Changing a nanobody against a plant B-like cyclin, side chain by side chain

The starting design is a nanobody modelled against a largely helical surface of a B-like cyclin from Pentapetalae. Its CDR1 and CDR2 loops lie along one helix, while CDR3 reaches a neighbouring loop and helix. All structures and binding outcomes here are computed, not measured.

Target sequence: MIYTTIDTFYLTDQQLTNSPSRKDGIDEATETTLRIYGCDLIQESGILLRLPQAVIATAQVLFHRFYCKKSFAQFNVKKVAASCVWLASKLEENPRKARQVLIIFHRMECKRENLPMEYLDFYSKV

Starting nanobody: QVQLQESGGGLVQAGGSLRLSCAASGSTSSINIMGWYRQAPGKEREFVATITHFGSVLYADSVKGRFTISRDNAKNTVYLQMNSLKPEDTAVYYCAVFKVPWDSEPPNIKYWGQGTQVTVSS

Numbering runs sequentially along each chain, without an antibody scheme. The nanobody's Asn32, Ile33, Thr52 and Phe54 gather around target Tyr37, and its Ser56 hydrogen bonds to target Asp40. In CDR3, Val100 and Trp102 rest against target Lys78. Every change below is in the nanobody, made on the baseline, meaning the best design so far.

Ser30Asp + Thr52Trp + Val100Ser + Glu105Trp gives a much poorer predicted binder. No reliable pose emerges, so the cause is unclear. The variant gives up Glu105's salt bridge to target Lys79 and puts a bulky ring where Thr52 fitted against target Tyr37.

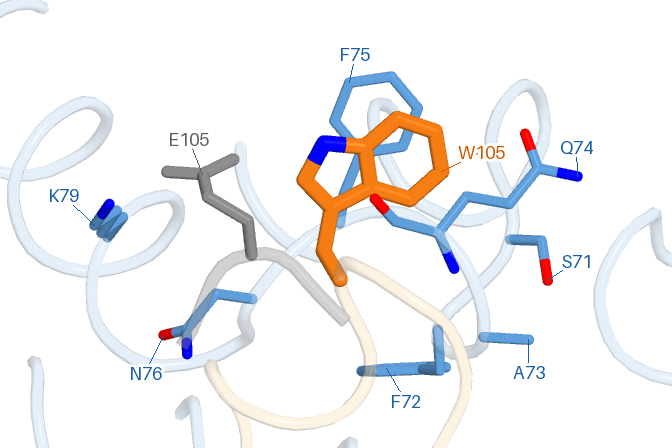
Glu105Trp overlaid on the earlier pose near target Asn76 and Lys79, with the old side chain gray, the new one orange and target residues blue. Each close-up shows one of several predicted models, with close polar atoms joined by dashes; some don't hold up in repeat predictions, and the text doesn't count them.

Ile33Gly + Ser56Gly + Lys110Arg is expected to hurt. The glycines remove packing against target Thr33 and Tyr37 and the hydrogen bond to target Asp40, while Arg110 only grazes target Thr30, to which the lysine was bonded. Any of these losses could contribute.

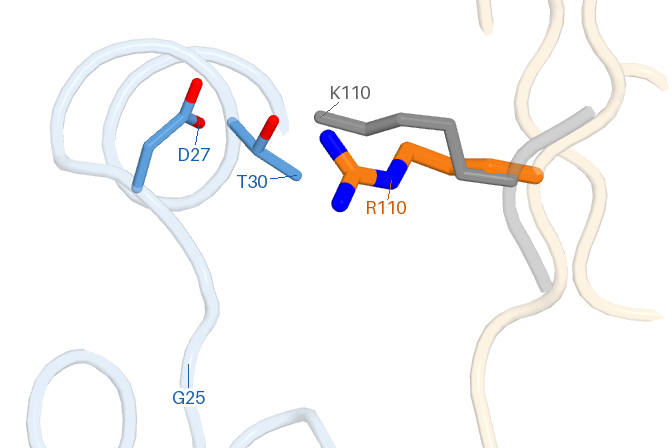
Lys110Arg beside target Asp27 and Thr30.

Val100Ile is a predicted gain and becomes the baseline. Isoleucine keeps valine's contacts with target Val77 and Lys78, including the backbone hydrogen bond, and also reaches target Tyr37. The extra carbon probably fills space between the two helices. Nearby, the nanobody's Asp103 gains a salt bridge to target Lys79.

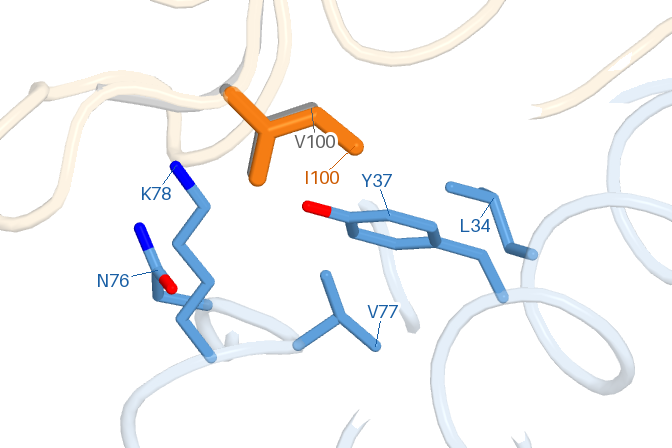
Val100Ile among target Tyr37, Val77 and Lys78.

With Ser56Val, the modelled interface deteriorates sharply. Valine still touches target Asp40 but cannot hydrogen bond to it, and the baseline's bond from Thr52 to that aspartate goes too. A carboxylate covered by carbon and deprived of hydroxyl partners is a likely reason.

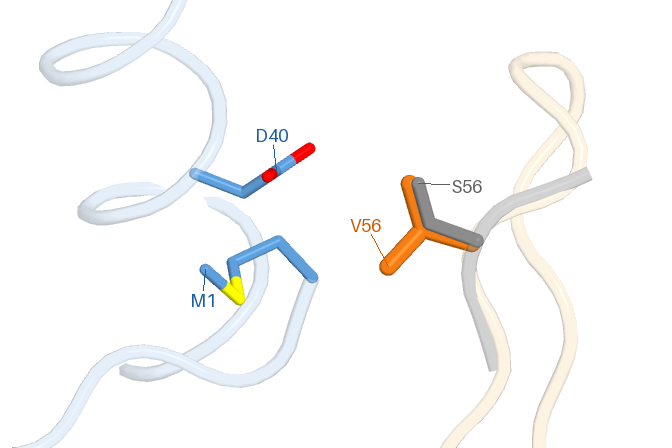
Ser56Val near target Asp40, with the old binder overlaid on the new pose.

Asn32Glu + Ile100Pro + Trp102Ser + Pro107Gln is expected to reduce affinity. The pose moves, and although Glu32 forms salt bridges with target Lys78 and Arg112, much of CDR3's grip disappears. Pro100, lacking an amide hydrogen, loses the backbone bond to target Lys78, and neither Ser102 nor Gln107 holds a lasting contact.

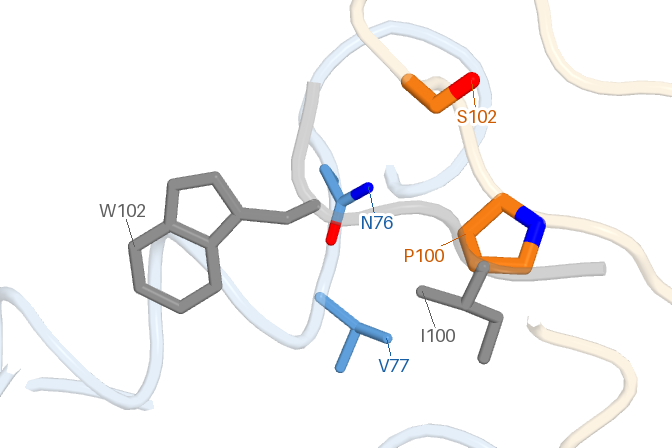
Trp102Ser and Ile100Pro near target Asn76 and Val77, with the old binder overlaid on the new pose.

Asn32Asp + Thr50Trp + Ile100Val + Asn108Tyr leaves predicted binding about level, so the baseline stays. Asp32 keeps the hydrogen bond to target Tyr37 and pairs with target Lys78, and Tyr108 lies against target Ile26 and Phe72. These additions may offset Trp50's lost hydrogen bond to target Thr33 and Val100's shorter reach.

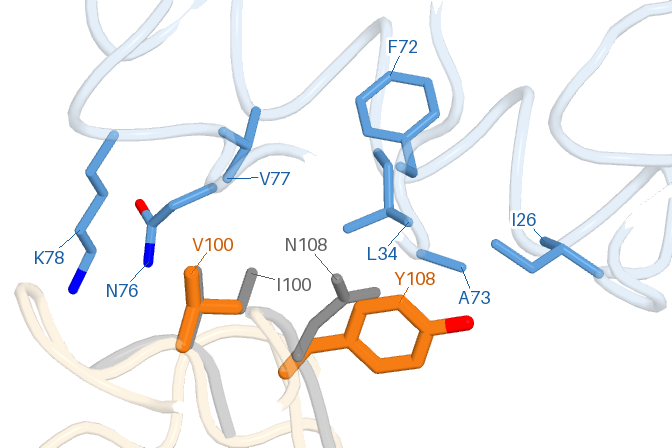
Ile100Val and Asn108Tyr with target Ile26, Phe72, Val77 and Lys78.

Asn32Lys + Leu58Gly + Trp102Met brings a large predicted loss. In a shifted pose, Lys32 no longer hydrogen bonds to target Tyr37, and Gly58 gives up leucine's packing against target Thr32 and Ile36. Met102 leaves the tryptophan's site around target Lys78, Leu102 and Phe105 for target His106 and Glu109.

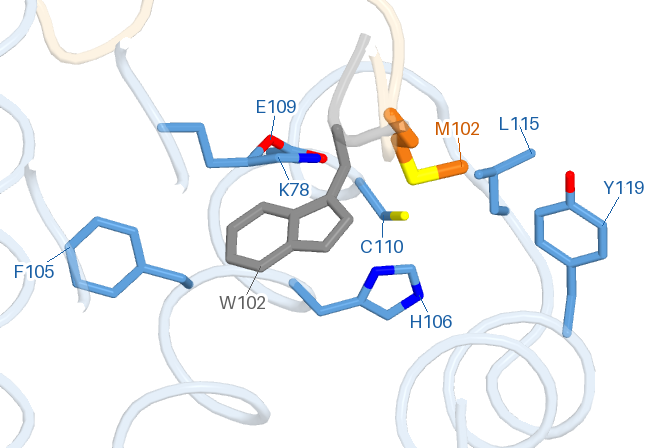
Trp102Met near target Phe105, His106 and Glu109.

Asn32Tyr + Ile33Thr + Ser56Gly is expected to hurt badly. The model cannot place this variant with confidence, leaving no new contacts to interpret. The changes affect side chains that held target Tyr37 and Asp40, both on the same helix.

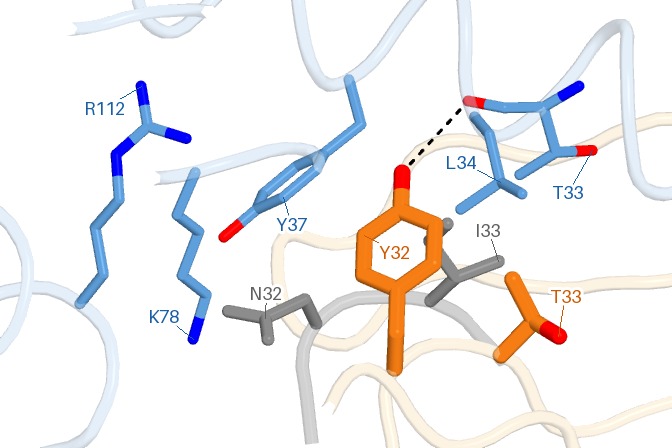
Asn32Tyr and Ile33Thr with target Thr33, Tyr37 and Lys78.

Thr52His + Ile100Gly + Asn108Ile also makes a far poorer predicted binder, again without a dependable pose. Glycine removes the side chain that spanned target Tyr37 and Val77, and the other changes replace hydrogen bond partners of target Asp40 and the target Phe72 backbone.

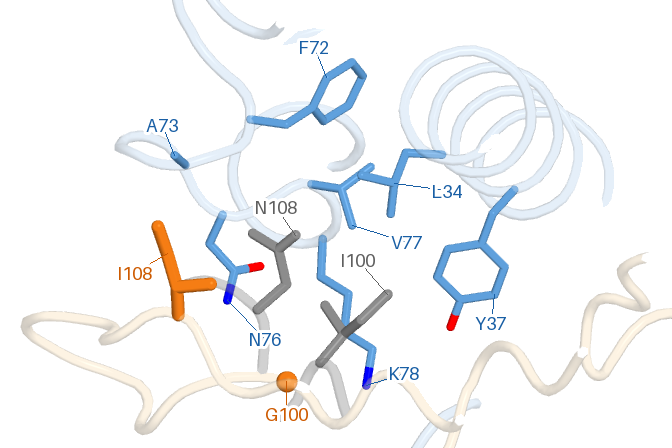
Asn108Ile and Ile100Gly overlaid on the earlier pose near target Leu34, Phe72 and Val77.

For Ser29Asp + Thr52Ala + Pro107Gln, the predicted loss is large. Position 29 stays peripheral, but Ala52 loses the hydrogen bond to target Asp40 and most contact with target Tyr37. Gln107 only brushes the target loop from Ala73 to Asn76, where proline nestled. The nanobody's Pro106 moves in, apparently without compensating.

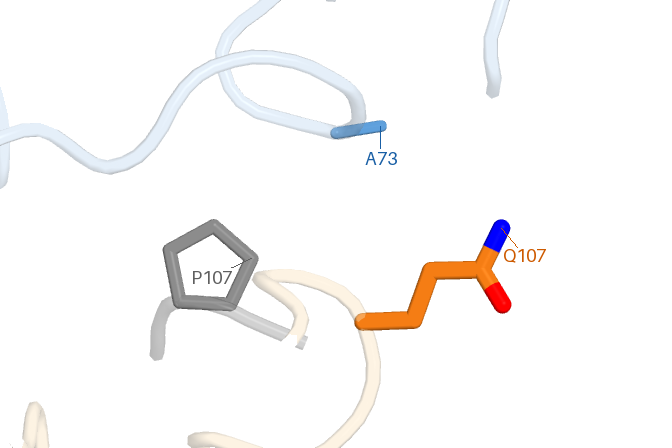
Pro107Gln beside target Ala73, with the old binder overlaid on the new pose.

Ser30Asp alone makes little predicted difference and is not kept. Serine's side chain hydrogen bonded to target Glu109 and Glu113. Aspartate instead pairs with target Lys78 and Arg112 while sitting close to those glutamates, so attraction and repulsion plausibly cancel.

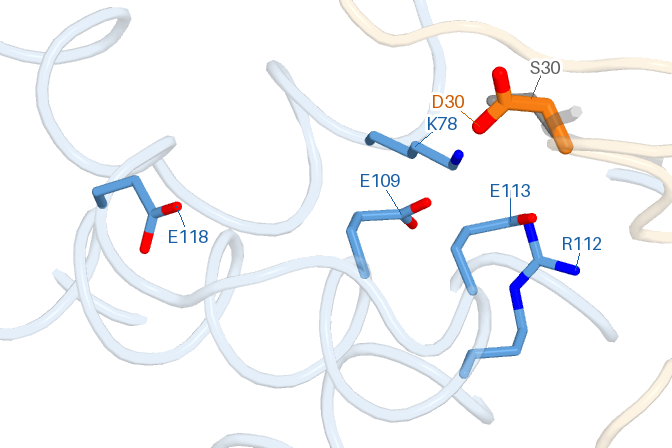
Ser30Asp among target Lys78, Glu109, Arg112 and Glu113.

Ile31Thr + Phe54His + Phe98Met + Ile100Tyr is expected to reduce affinity greatly. With no trustworthy pose, explanations are tentative. Histidine is more polar than the phenylalanine that covered target Tyr37 and Leu41, and tyrosine may be too large for Ile100's space.

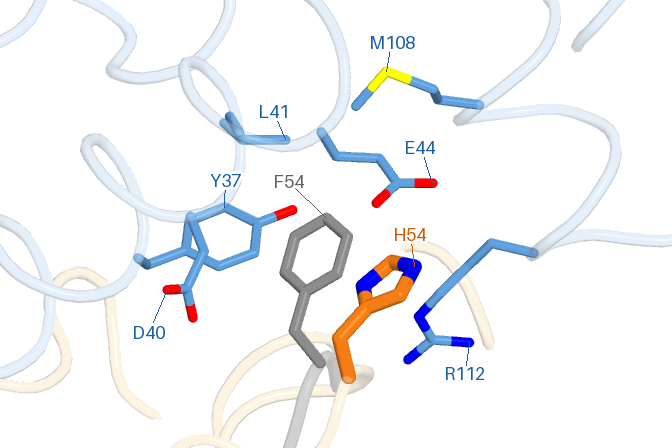
Phe54His overlaid on the earlier pose near target Tyr37, Asp40, Leu41 and Glu44.

The modelled interface deteriorates markedly with Thr50Ser + Ser56Leu + Ile100Gln + Pro107Leu. Ser50 keeps its hydrogen bond to target Thr33, but target Asp40 loses its bonds from positions 52 and 56. Gln100 bonds to the target backbone at Phe72 and Val77 while abandoning target Tyr37 and Lys78, and Leu107 scarcely meets the loop that proline fitted.

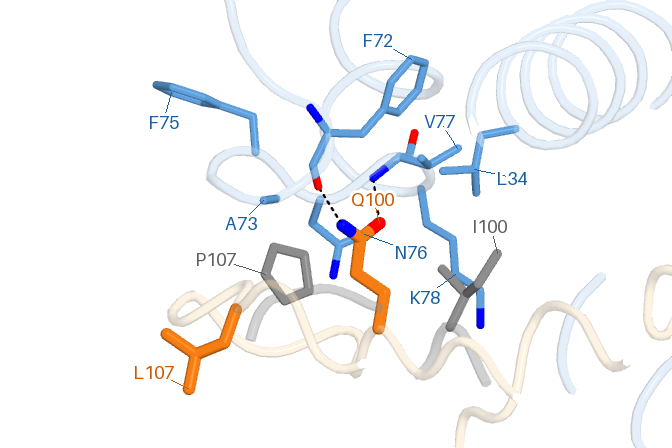
Ile100Gln and Pro107Leu with target Phe72, Ala73, Asn76 and Val77.

Ser29Gly + Ser56Val + Pro107Ala is a much poorer predicted binder. Gly29, like serine, hardly engages the target. Val56 again leaves target Asp40 without its hydroxyl partners, which may be explanation enough, and Ala107 retains only a glancing contact with target Ala73.

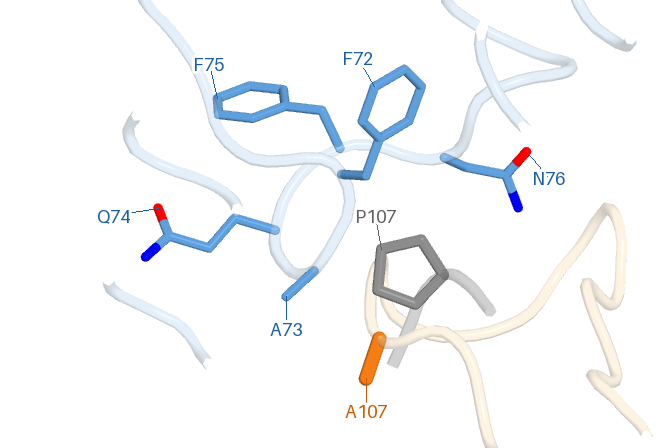
Pro107Ala beside the target loop from Phe72 to Asn76.

Ser29Tyr + Asn32Asp + Trp102Phe + Asn108Tyr is expected to enhance affinity, and all four changes enter the baseline. Tyr29 lies against target Glu113, which serine hardly reached. Asp32 keeps its bond to target Tyr37 and adds salt bridges to target Lys78 and Arg112. Phe102 preserves aromatic packing against target Lys78, Lys79, Leu102 and Phe105, while Tyr108 trades a hydrogen bond to the target Phe72 backbone for contact with target Ile26. Their individual shares cannot be separated.

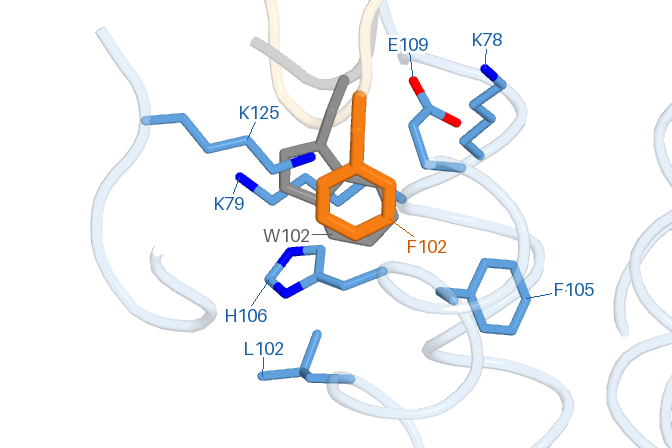
Trp102Phe among target Lys78, Lys79, Leu102 and Phe105.

Ile33Thr produces a large predicted loss. Threonine still touches target Thr33 and Tyr37, so its own contacts explain little. However, the nanobody's Thr50 loses its bond to target Thr33, and Ile100 loses target Val77. Isoleucine's nonpolar bulk may help seat the surrounding loops.

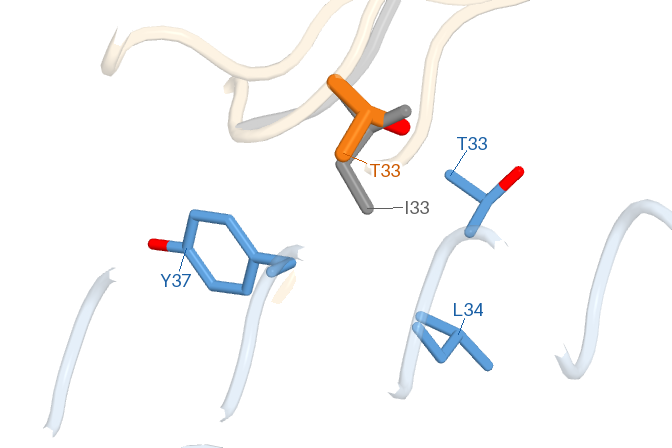
Ile33Thr with target Thr33, Leu34 and Tyr37.

Lys99Ile leaves the modelled interface essentially unchanged, and the baseline keeps lysine. Neither side chain has a persistent contact with the target, which probably explains the indifference.

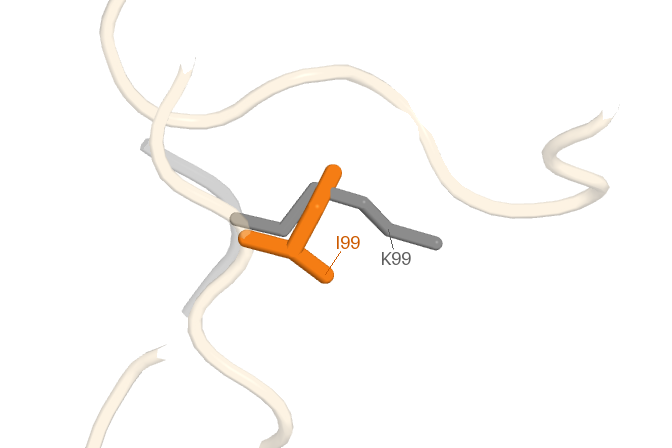
Lys99Ile, with no target residue near enough to draw.

His53Ser + Phe98Trp + Pro101Arg is a better predicted binder and is carried forward. Arg101 retains proline's backbone bond to target Asn76 and adds a salt bridge to target Glu109, which also gains a bond from Phe102's backbone. Trp98 rests on target Thr30 as phenylalanine did, while Ser53 gives up histidine's contact with target Arg112. The new charge pair is a plausible contributor, but it is not tested alone.

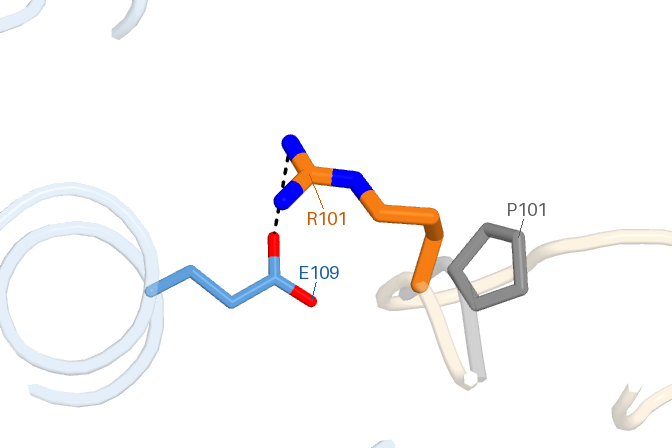
Pro101Arg beside target Glu109.

That variant is the best overall, a far better predicted binder than the start, with a confidently modelled interface. It carries Ser29Tyr + Asn32Asp + His53Ser + Phe98Trp + Val100Ile + Pro101Arg + Trp102Phe + Asn108Tyr.

Final nanobody: QVQLQESGGGLVQAGGSLRLSCAASGSTYSIDIMGWYRQAPGKEREFVATITSFGSVLYADSVKGRFTISRDNAKNTVYLQMNSLKPEDTAVYYCAVWKIRFDSEPPYIKYWGQGTQVTVSS

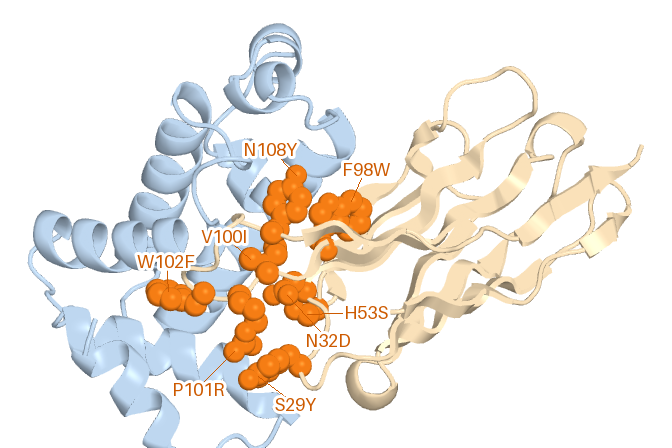
The final complex, with the target pale blue, the nanobody pale orange and side chains that differ from the start as orange spheres.

For this target, the predictions favor nonpolar packing around its Tyr37, supplied by the nanobody's Ile33, Phe54 and Ile100, and small hydroxyl side chains at nanobody positions 52 and 56 for its Asp40. The best supported choices, from single changes, are isoleucine over threonine at 33, serine over valine at 56 and isoleucine over valine at 100.

On the weaker evidence of combined changes, they favor an aromatic residue at 102 against target Lys78 and Phe105, proline at 107 against the target loop around Ala73, and tyrosines at 29 and 108 at the edges. Charges appear best placed opposite clear partners, with Asp32 facing target Lys78 and Arg101 facing target Glu109. An acid at 30, amid mixed charges, brings no predicted benefit, nor does isoleucine at 99. The predictions argue against covering target Asp40 with a hydrophobic side chain at 56, shrinking or adding polarity to positions 33 and 100, or giving up the rings at 102 and 107.